An arginine on a β-strand of the target, a pyridoxamine 5'-phosphate oxidase N-terminal domain-containing protein, offered a binder both a charged tip and a long stem to lie against. The binder here was a nanobody. All structures and binding effects below were computed, and none was measured.

Target sequence: MKHDELLQFLRRYRLAVQASVTPDGAPQAAVVGFAVSDELEIVFDTVESTRKYGNLRADPRVALVVGWDDAITAQIEGVADFPTGSELEHIRACYFTAYPDGRDRLAWPGITHVRVRPAWIRYSDFTQDPPHIEELTL

Starting nanobody, numbered sequentially rather than by an antibody scheme: EVKLVESGGGLVQPGGSLRLSCAASGFTSGILWNGWYRQTPGKQRDLVADIFSSGSTNYGDSVKGRFTISRDNTKNTVYLQMNSLKPEDTAVYYCAAIALDNRLKMYWGQGTQVTVSS

In silico complex, binder last:
């Protein structure tokens, strides 16, 4: 699958399910609003008091699912980081393109932005027989 | 065989400094992320600092401003410079890495003891 085709698919969506692990390895999942950069980096906002934030600060491994209701889905595995300085401004600009109201949330206590760098993506199209499945390793 | 080997631990007085090293060998793909964790008896490992292949770094609140993580790509080695050490920094320090493979496997070193005592 080409980079641009995957980017076009991901940009149809505003929501992802993200999964993280607790310090003792239990899985936890939550829906996040996300944007995706031209570099295929996933950005979402969250609050530092959430379980997902604490989990990702302790173990940065994260999984995401994008798309689930049209028999076409993307599974993403990667690592989360918490940019500062100019990198933070870059990921914020990406996020606000998808979520302009995210600028208002900058006033929320504990607001933060998380960047996920994909290491592996599987695109699965079950509208075909056999299903069309493509993988990208980054 | 993939290996991470820590060095540089030891006994130091409060206010002192140590530099930990983590040498990586056997990785056939690039290393996406390196982390330093620490663990005291009876507690979970805490992520102290991490560095991405891009150079981006993050620090735990209790060490920010005192510890610096860095990476020498030519030596495939990650460092943790620990300044202004406190008794609370006493722990076993573990190096970790995530490679650019299909599985995001986390590799661990054996650990090195750091003891801060007067």
């Amino acid at each position: 699958m080409k980079h641009d085709e995957l980017l076009q698919f991901l940009r149809r969506y505003r929501l992802a399910v993200q999964a993280s692990v607790t310090p003792d390895g239990a899985p936890q999942a939550a829906v996040v609003g996300f944007a995706v950069s031209d570099e295929l980096e996933i950005v979402f906002d969250t609050v530092e008091s959430t379980r997902k934030y604490g989990n990702l600060r302790a173990d940065p491994r994260v999984a995401l699912v994008v798309g689930w209701d049209d028999a076409i889905t993307a599974q993403i595995e990667g690592v989360a980081d918490f940019p500062t300085g100019s990198e933070l401004e870059h990921i914020r600009a990406c996020y606000f393109t998808a979520y302009p109201d995210g600028r208002d949330r900058l006033a929320w206590p504990g607001i933060t932005h998380v960047r996920v760098r994909p290491a592996w993506i599987r695109y699965s199209d079950f509208t075909q027989d056999p299903p069309h499945i493509e993988e990208l390793t980054l | 065989e993939v290996k991470l080997v820590e060095s540089g631990g030891g006994l130091v007085q409060p206010g002192g400094s140590l530099r930990l090293s983590c040498a990586a060998s056997g990785f056939t793909s690039g290393i996406l992320w390196n982390g330093w964790y620490r663990q005291t008896p009876g507690k979970q490992r805490d992520l102290v600092a991490d560095i991405f292949s891009s150079g981006s770094t993050n620090y735990g609140d209790s060490v920010k401003g005192r510890f610096t993580i860095s990476r020498d790509n030519t030596k495939n080695t990650v460092y943790l410079q620990m300044n202004s050490l406190k008794p609370e920094d006493t722990a076993v320090y573990y190096c970790a890495a995530i490679a650019l493979d299909n599985r995001l496997k986390m590799y661990w070193g054996q650990g090195t003891q750091v003891t801060v005592s007067s």

That arginine, target Arg61, met Ile98, Leu104 and Met106 of the binder's third binding loop, CDR3. From CDR1, Leu32 touched target Val79 and Trp33 touched target Pro60, while Phe52 and Ser54 of CDR2 reached target Arg117. Each trial mutated the best design so far, called the parent.

Trial 1 changed binder tyrosine 59 to phenylalanine and asparagine 102 to phenylalanine, giving a binder predicted to be inferior. Tyr59 had hydrogen-bonded to target Arg57 through its backbone, which phenylalanine shares, and Asn102 had lacked a steady partner. The variant could not be placed reliably, and the old contacts did not explain the loss.

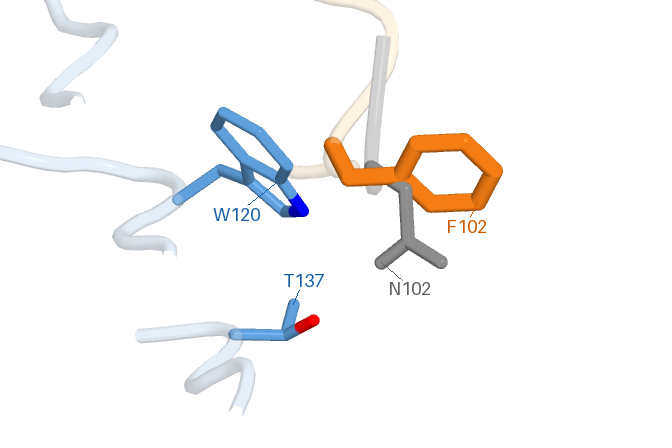
Asparagine 102 to phenylalanine near target Trp120 and Thr137, with the old side chain gray, the new one orange and target residues blue. Only one of the repeated predictions is pictured each time, with dashes for its possible hydrogen bonds; the text goes by what most predictions agree on, which may be fewer bonds.

Relative to the parent, trial 2, leucine 104 to isoleucine with methionine 106 to aspartate, was expected to bind worse. Both original residues had rested against target Arg61, and Leu104 also against Glu77, Gly78 and Ala119. The new contacts were uncertain, but earlier branching or a short carboxylate may have spoiled this packing.

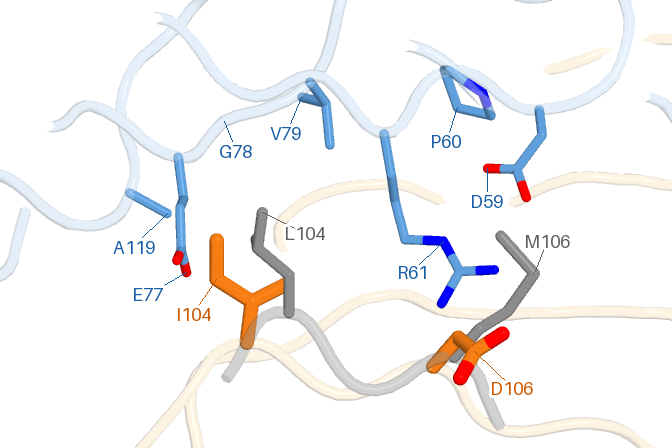
Leucine 104 to isoleucine and methionine 106 to aspartate, overlaid on the parent's pose near target Asp59, Arg61 and Glu77.

The trial 3 variant, serine 54 to arginine with isoleucine 98 to tyrosine, showed poorer predicted binding. Ser54 had hydrogen-bonded to target Arg117, and Ile98 had leaned on target Arg61. No dependable structure emerged, though repulsion between arginines and crowding by the tyrosine ring were both plausible.

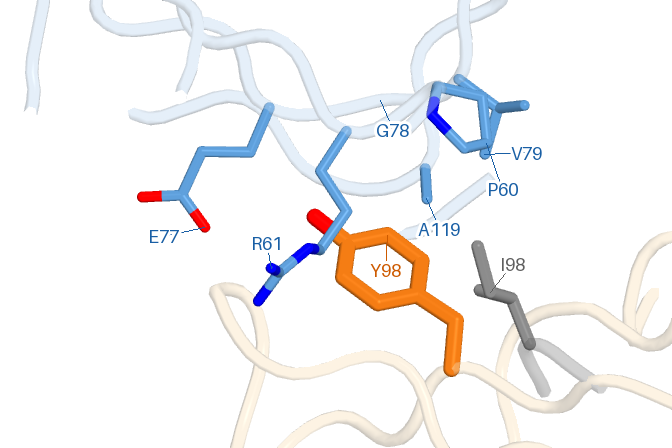
Isoleucine 98 to tyrosine beside target Pro60, Arg61 and Val79.

In trial 4, computed affinity following serine 54 to proline and leucine 104 to lysine turned out lower. Proline removed the hydroxyl that had bonded to target Arg117, and lysine put a positive charge where leucine had met target Arg61. Either could have hurt, but the new geometry was unresolved.

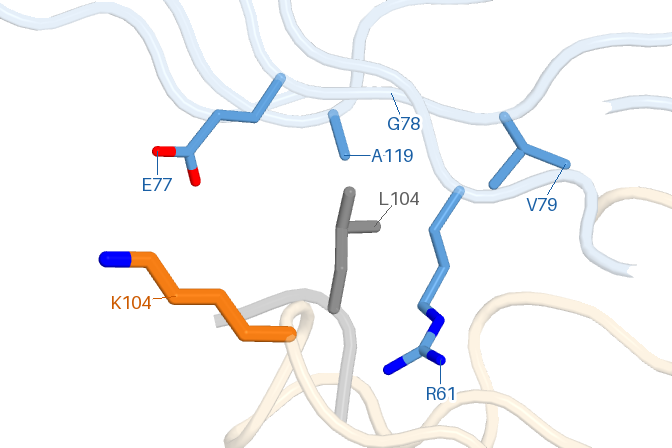
Leucine 104 to lysine near target Arg61, Glu77 and Gly78.

With serine 56 to phenylalanine and asparagine 102 to aspartate, the trial 5 binder was predicted to hold the target less firmly. Ser56 had only grazed target Asp81, Arg115 and Arg117, and Asn102 had made no lasting contact. A bulky ring may have suited that charged patch poorly, although its placement remained uncertain.

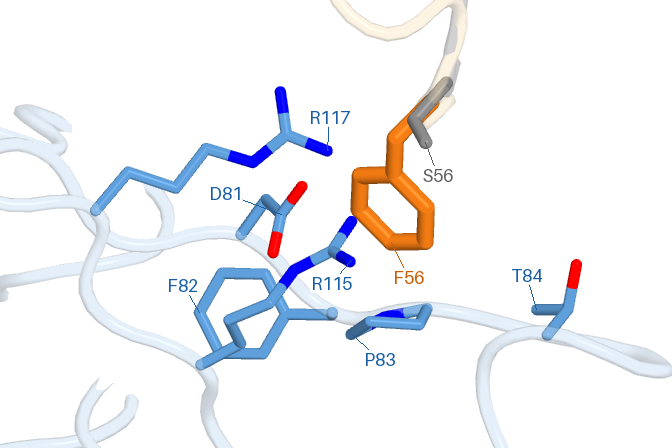
Serine 56 to phenylalanine, overlaid on the parent's pose beside target Asp81, Arg115 and Arg117.

Trial 6 paired tryptophan 33 to proline with leucine 104 to glutamate, and modelled binding was impaired. The ring that had covered target Pro60 was gone, and an acid replaced the leucine next to target Glu77. Without a trustworthy structure, lost packing and charge repulsion remained inferences.

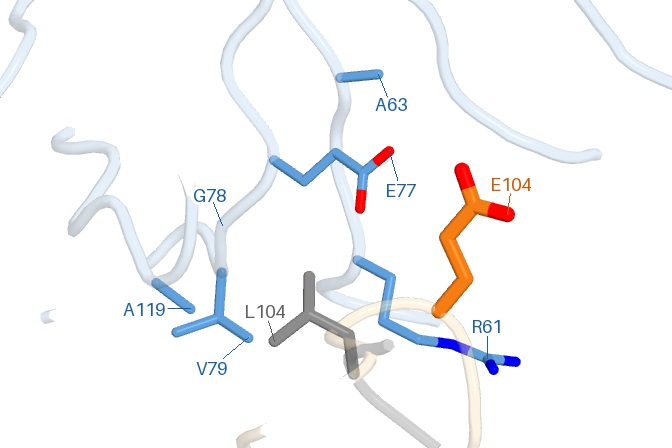
Leucine 104 to glutamate, overlaid on the parent's pose near target Arg61, Ala63 and Glu77.

With leucine 32 to proline and leucine 100 to phenylalanine installed, trial 7 gave a binder expected to be inferior. These leucines had touched target Val79 and Leu138, respectively. Proline may have distorted CDR1, or phenylalanine may have fitted badly, but no reliable arrangement was available to distinguish the two.

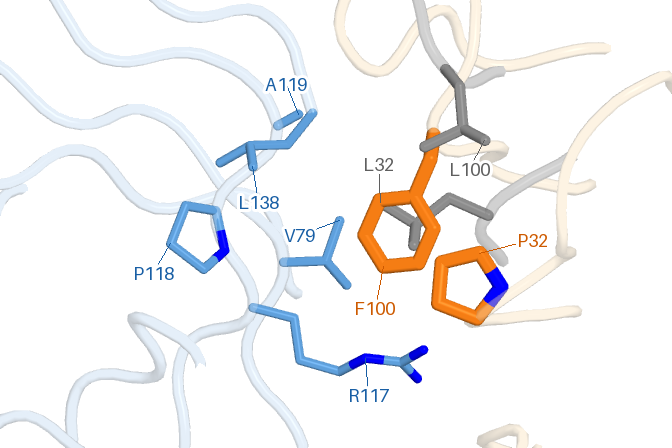
Leucine 32 to proline and leucine 100 to phenylalanine, with target Val79, Arg117 and Leu138.

Compared with the parent, trial 8, serine 56 to alanine with leucine 104 to glutamine, was predicted to bind worse. Ser56 had been marginal to the interface, whereas Leu104 had nestled among target Arg61, Glu77, Gly78 and Ala119. The polar glutamine was therefore the likelier cause, though its own contacts could not be established.

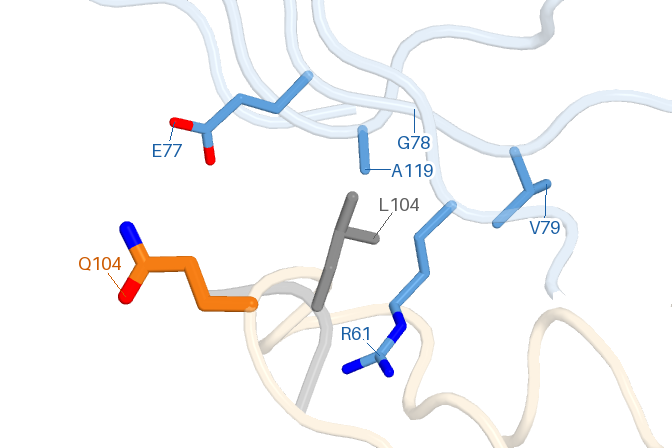
Leucine 104 to glutamine, overlaid on the parent's pose among target Arg61, Glu77 and Ala119.

The trial 9 variant, tryptophan 33 to arginine with serine 54 to glycine, showed poorer computed binding. It gave up the aromatic face against target Pro60 and the hydroxyl bonded to target Arg117. Its docking was uncertain, and extra positive charge may also have been unwelcome on this arginine-rich surface.

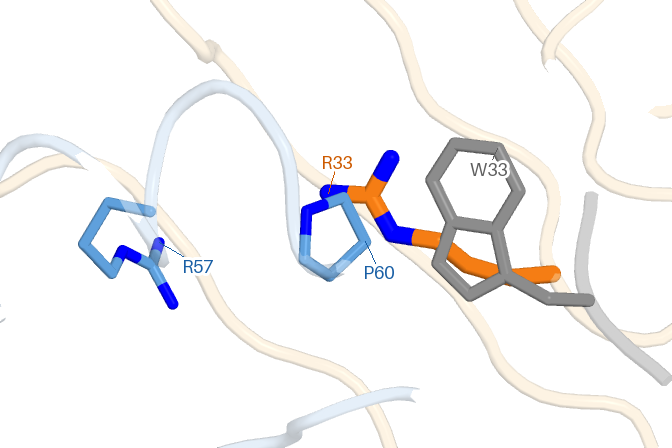
Tryptophan 33 to arginine near target Arg57 and Pro60.

After leucine 32 to serine and serine 56 to aspartate in trial 10, predicted affinity was lower. Serine offered little to replace leucine's nonpolar contact with target Val79. Position 56 had bordered target Asp81 as well as Arg115 and Arg117, so an acid there might have met repulsion along with attraction. Neither new residue could be located securely.

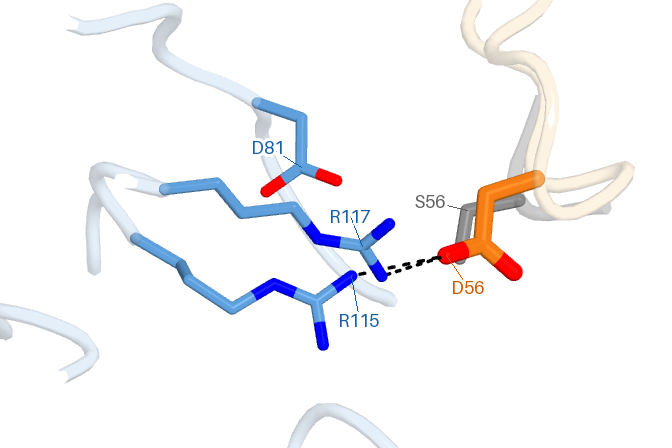
Serine 56 to aspartate beside target Asp81, Arg115 and Arg117.

With phenylalanine 52 to isoleucine and asparagine 58 to phenylalanine, the trial 11 binder was expected to grip less firmly. Phe52 had lain across target Val79, Asp81 and Arg117, while Asn58 had brushed target Asp81 and Phe82. The new interface was undetermined, but isoleucine may have been unable to span what the flat ring had covered.

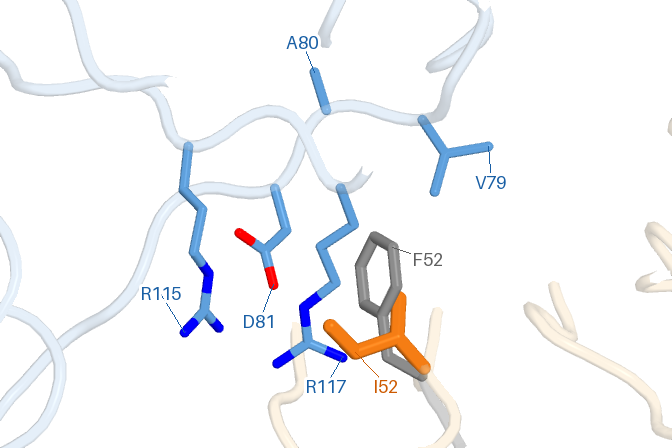
Phenylalanine 52 to isoleucine, overlaid on the parent's pose against target Val79, Asp81 and Arg117.

Trial 12 combined leucine 32 to arginine with leucine 104 to tyrosine, and predicted binding suffered. A charge replaced the hydrocarbon next to target Val79, and a large ring replaced the leucine lying close against target Gly78. Mismatches of polarity and size were reasonable guesses, with no dependable complex to confirm them.

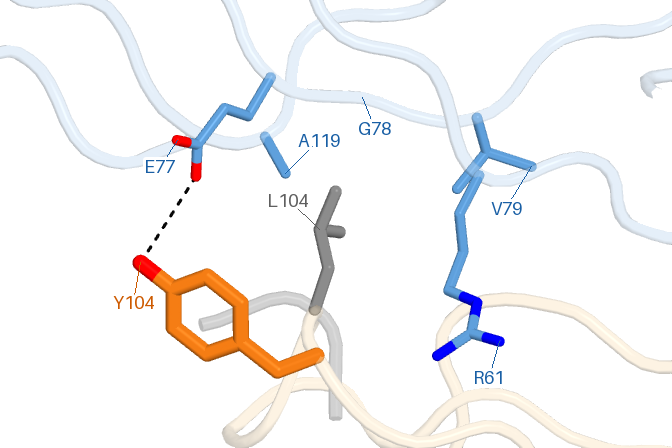
Leucine 104 to tyrosine near target Arg61, Gly78 and Ala119.

Installing phenylalanine 52 to tryptophan and isoleucine 98 to threonine in trial 13 produced a binder computed to be inferior. Tryptophan may have been too large for phenylalanine's place over target Val79, Asp81 and Arg117, or threonine too small and polar against target Arg61. Where they actually settled was unclear.

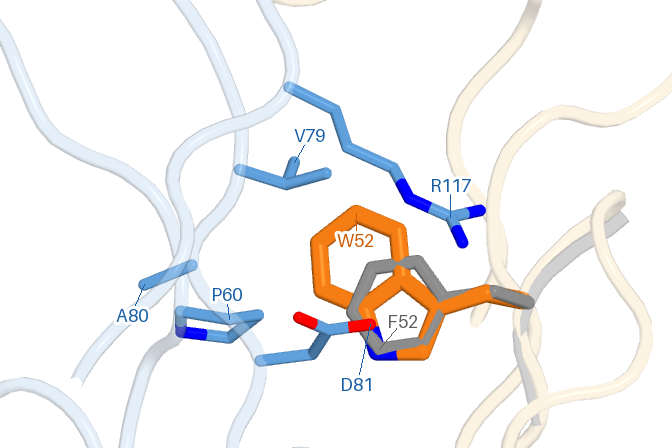
Phenylalanine 52 to tryptophan, overlaid on the parent's pose near target Val79, Asp81 and Arg117.

Relative to the parent, still the starting design, trial 14, tryptophan 33 to tyrosine with serine 54 to aspartate, was predicted to bind far better. Tyr33 kept the contact with target Pro60 and also reached Val79. Asp54 turned a hydrogen bond with target Arg117 into a salt bridge, supplying a complementary charge that arginine, proline and glycine had all lacked.

The binder's framework contacts shifted too. Gln44 gained a hydrogen bond to the backbone of target Gly54 and a contact with target Ala58, whose backbone now bonded to binder Arg45 instead of Tyr37. Binder Leu47 left target Ala58, and binder Tyr59 lost its backbone bond to target Arg57. The gain may thus have included a reseating of the nanobody, and neither mutation could be credited alone. Both were carried forward.

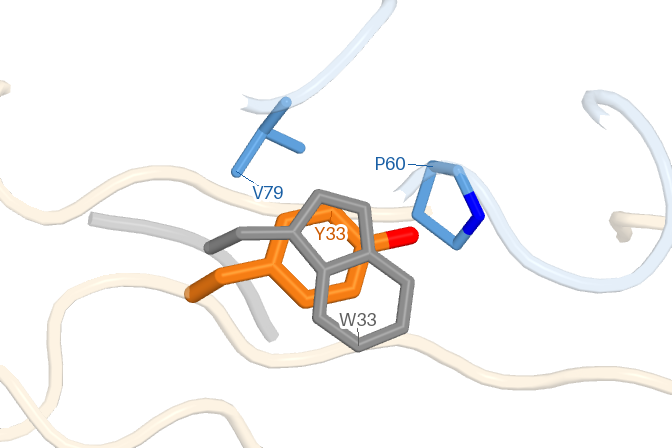
Tryptophan 33 to tyrosine beside target Pro60 and Val79.

The trial 15 variant, lysine 105 to glutamine with methionine 106 to leucine, showed better predicted binding and became the parent. Position 105 only skimmed target Arg61 before and after, but removing its positive charge may have eased repulsion. Met106 had touched target Pro60 and Arg61, whereas Leu106 lay against Asp59 and Arg61. Unlike the earlier aspartate, leucine kept a nonpolar surface beside that arginine, although the two mutations' contributions could not be separated.

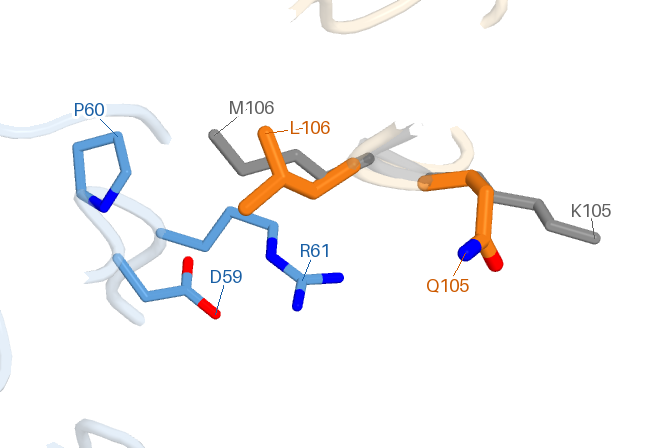
Lysine 105 to glutamine and methionine 106 to leucine, with target Asp59, Pro60 and Arg61.

In trial 16, following serine 56 to threonine and asparagine 102 to serine, computed affinity turned out higher, and both mutations were kept. In this parent, Ser56 had hydrogen-bonded to target Arg117. Threonine preserved that bond and added packing against the same residue, plausibly through its extra methyl group. The phenylalanine, alanine and aspartate tried earlier had all lacked the hydroxyl. Asn102 had lightly brushed target Ala119, Trp120 and Thr137, while Ser102 had no consistent partner, so the contacts did not explain any benefit there.

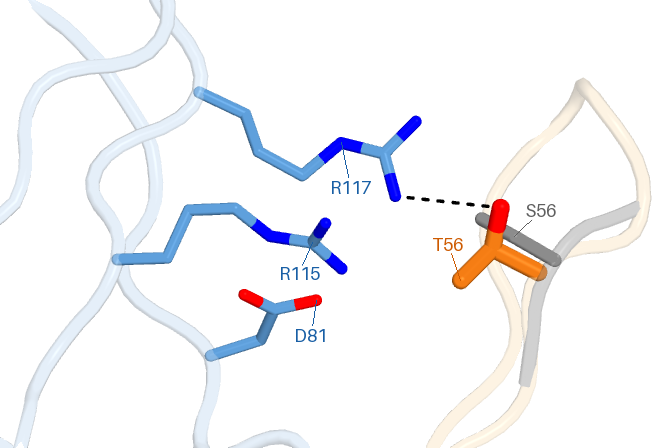
Serine 56 to threonine beside target Asp81, Arg115 and Arg117.

The trial 16 variant was the best overall and was predicted to bind far better than the start, with a confidently modelled interface. It carried Tyr33, Asp54, Thr56, Ser102, Gln105 and Leu106.

Final sequence: EVKLVESGGGLVQPGGSLRLSCAASGFTSGILYNGWYRQTPGKQRDLVADIFSDGTTNYGDSVKGRFTISRDNTKNTVYLQMNSLKPEDTAVYYCAAIALDSRLQLYWGQGTQVTVSS

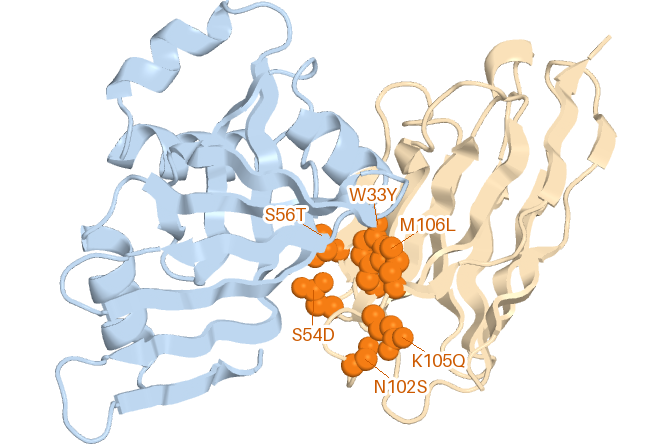
The whole final complex, with the target pale blue, the binder pale orange and side chains that differ from the start as orange spheres.

Taken together, the predictions favored a binder built around target Arg61, Val79 and Arg117. At Arg117, they preferred an acid at binder position 54, a small hydroxyl-bearing threonine at 56 and phenylalanine at 52, with binder Asn58 hydrogen-bonding to nearby target Asp81. Over target Pro60 and Val79, they favored tyrosine at 33, joined on the valine by binder Ile98. At Arg61, they favored leucines at 104 and 106, the former also bonding through its backbone, with a neutral residue between them. Binder framework residues 44 to 47 completed the site along the target helix, including a salt bridge from binder Asp46 to target Arg57.

The predictions disfavored variants that replaced binder Leu104, Phe52, Leu32 or Ile98, removed the ring at 33 or the hydroxyl at 56, or put proline or positive charge at the contact positions tested. Because every mutation came with a partner, these were patterns rather than isolated effects. The favored chemistry was moderately sized nonpolar side chains against Arg61 and Val79, with a negative charge and a hydroxyl directed at Arg117.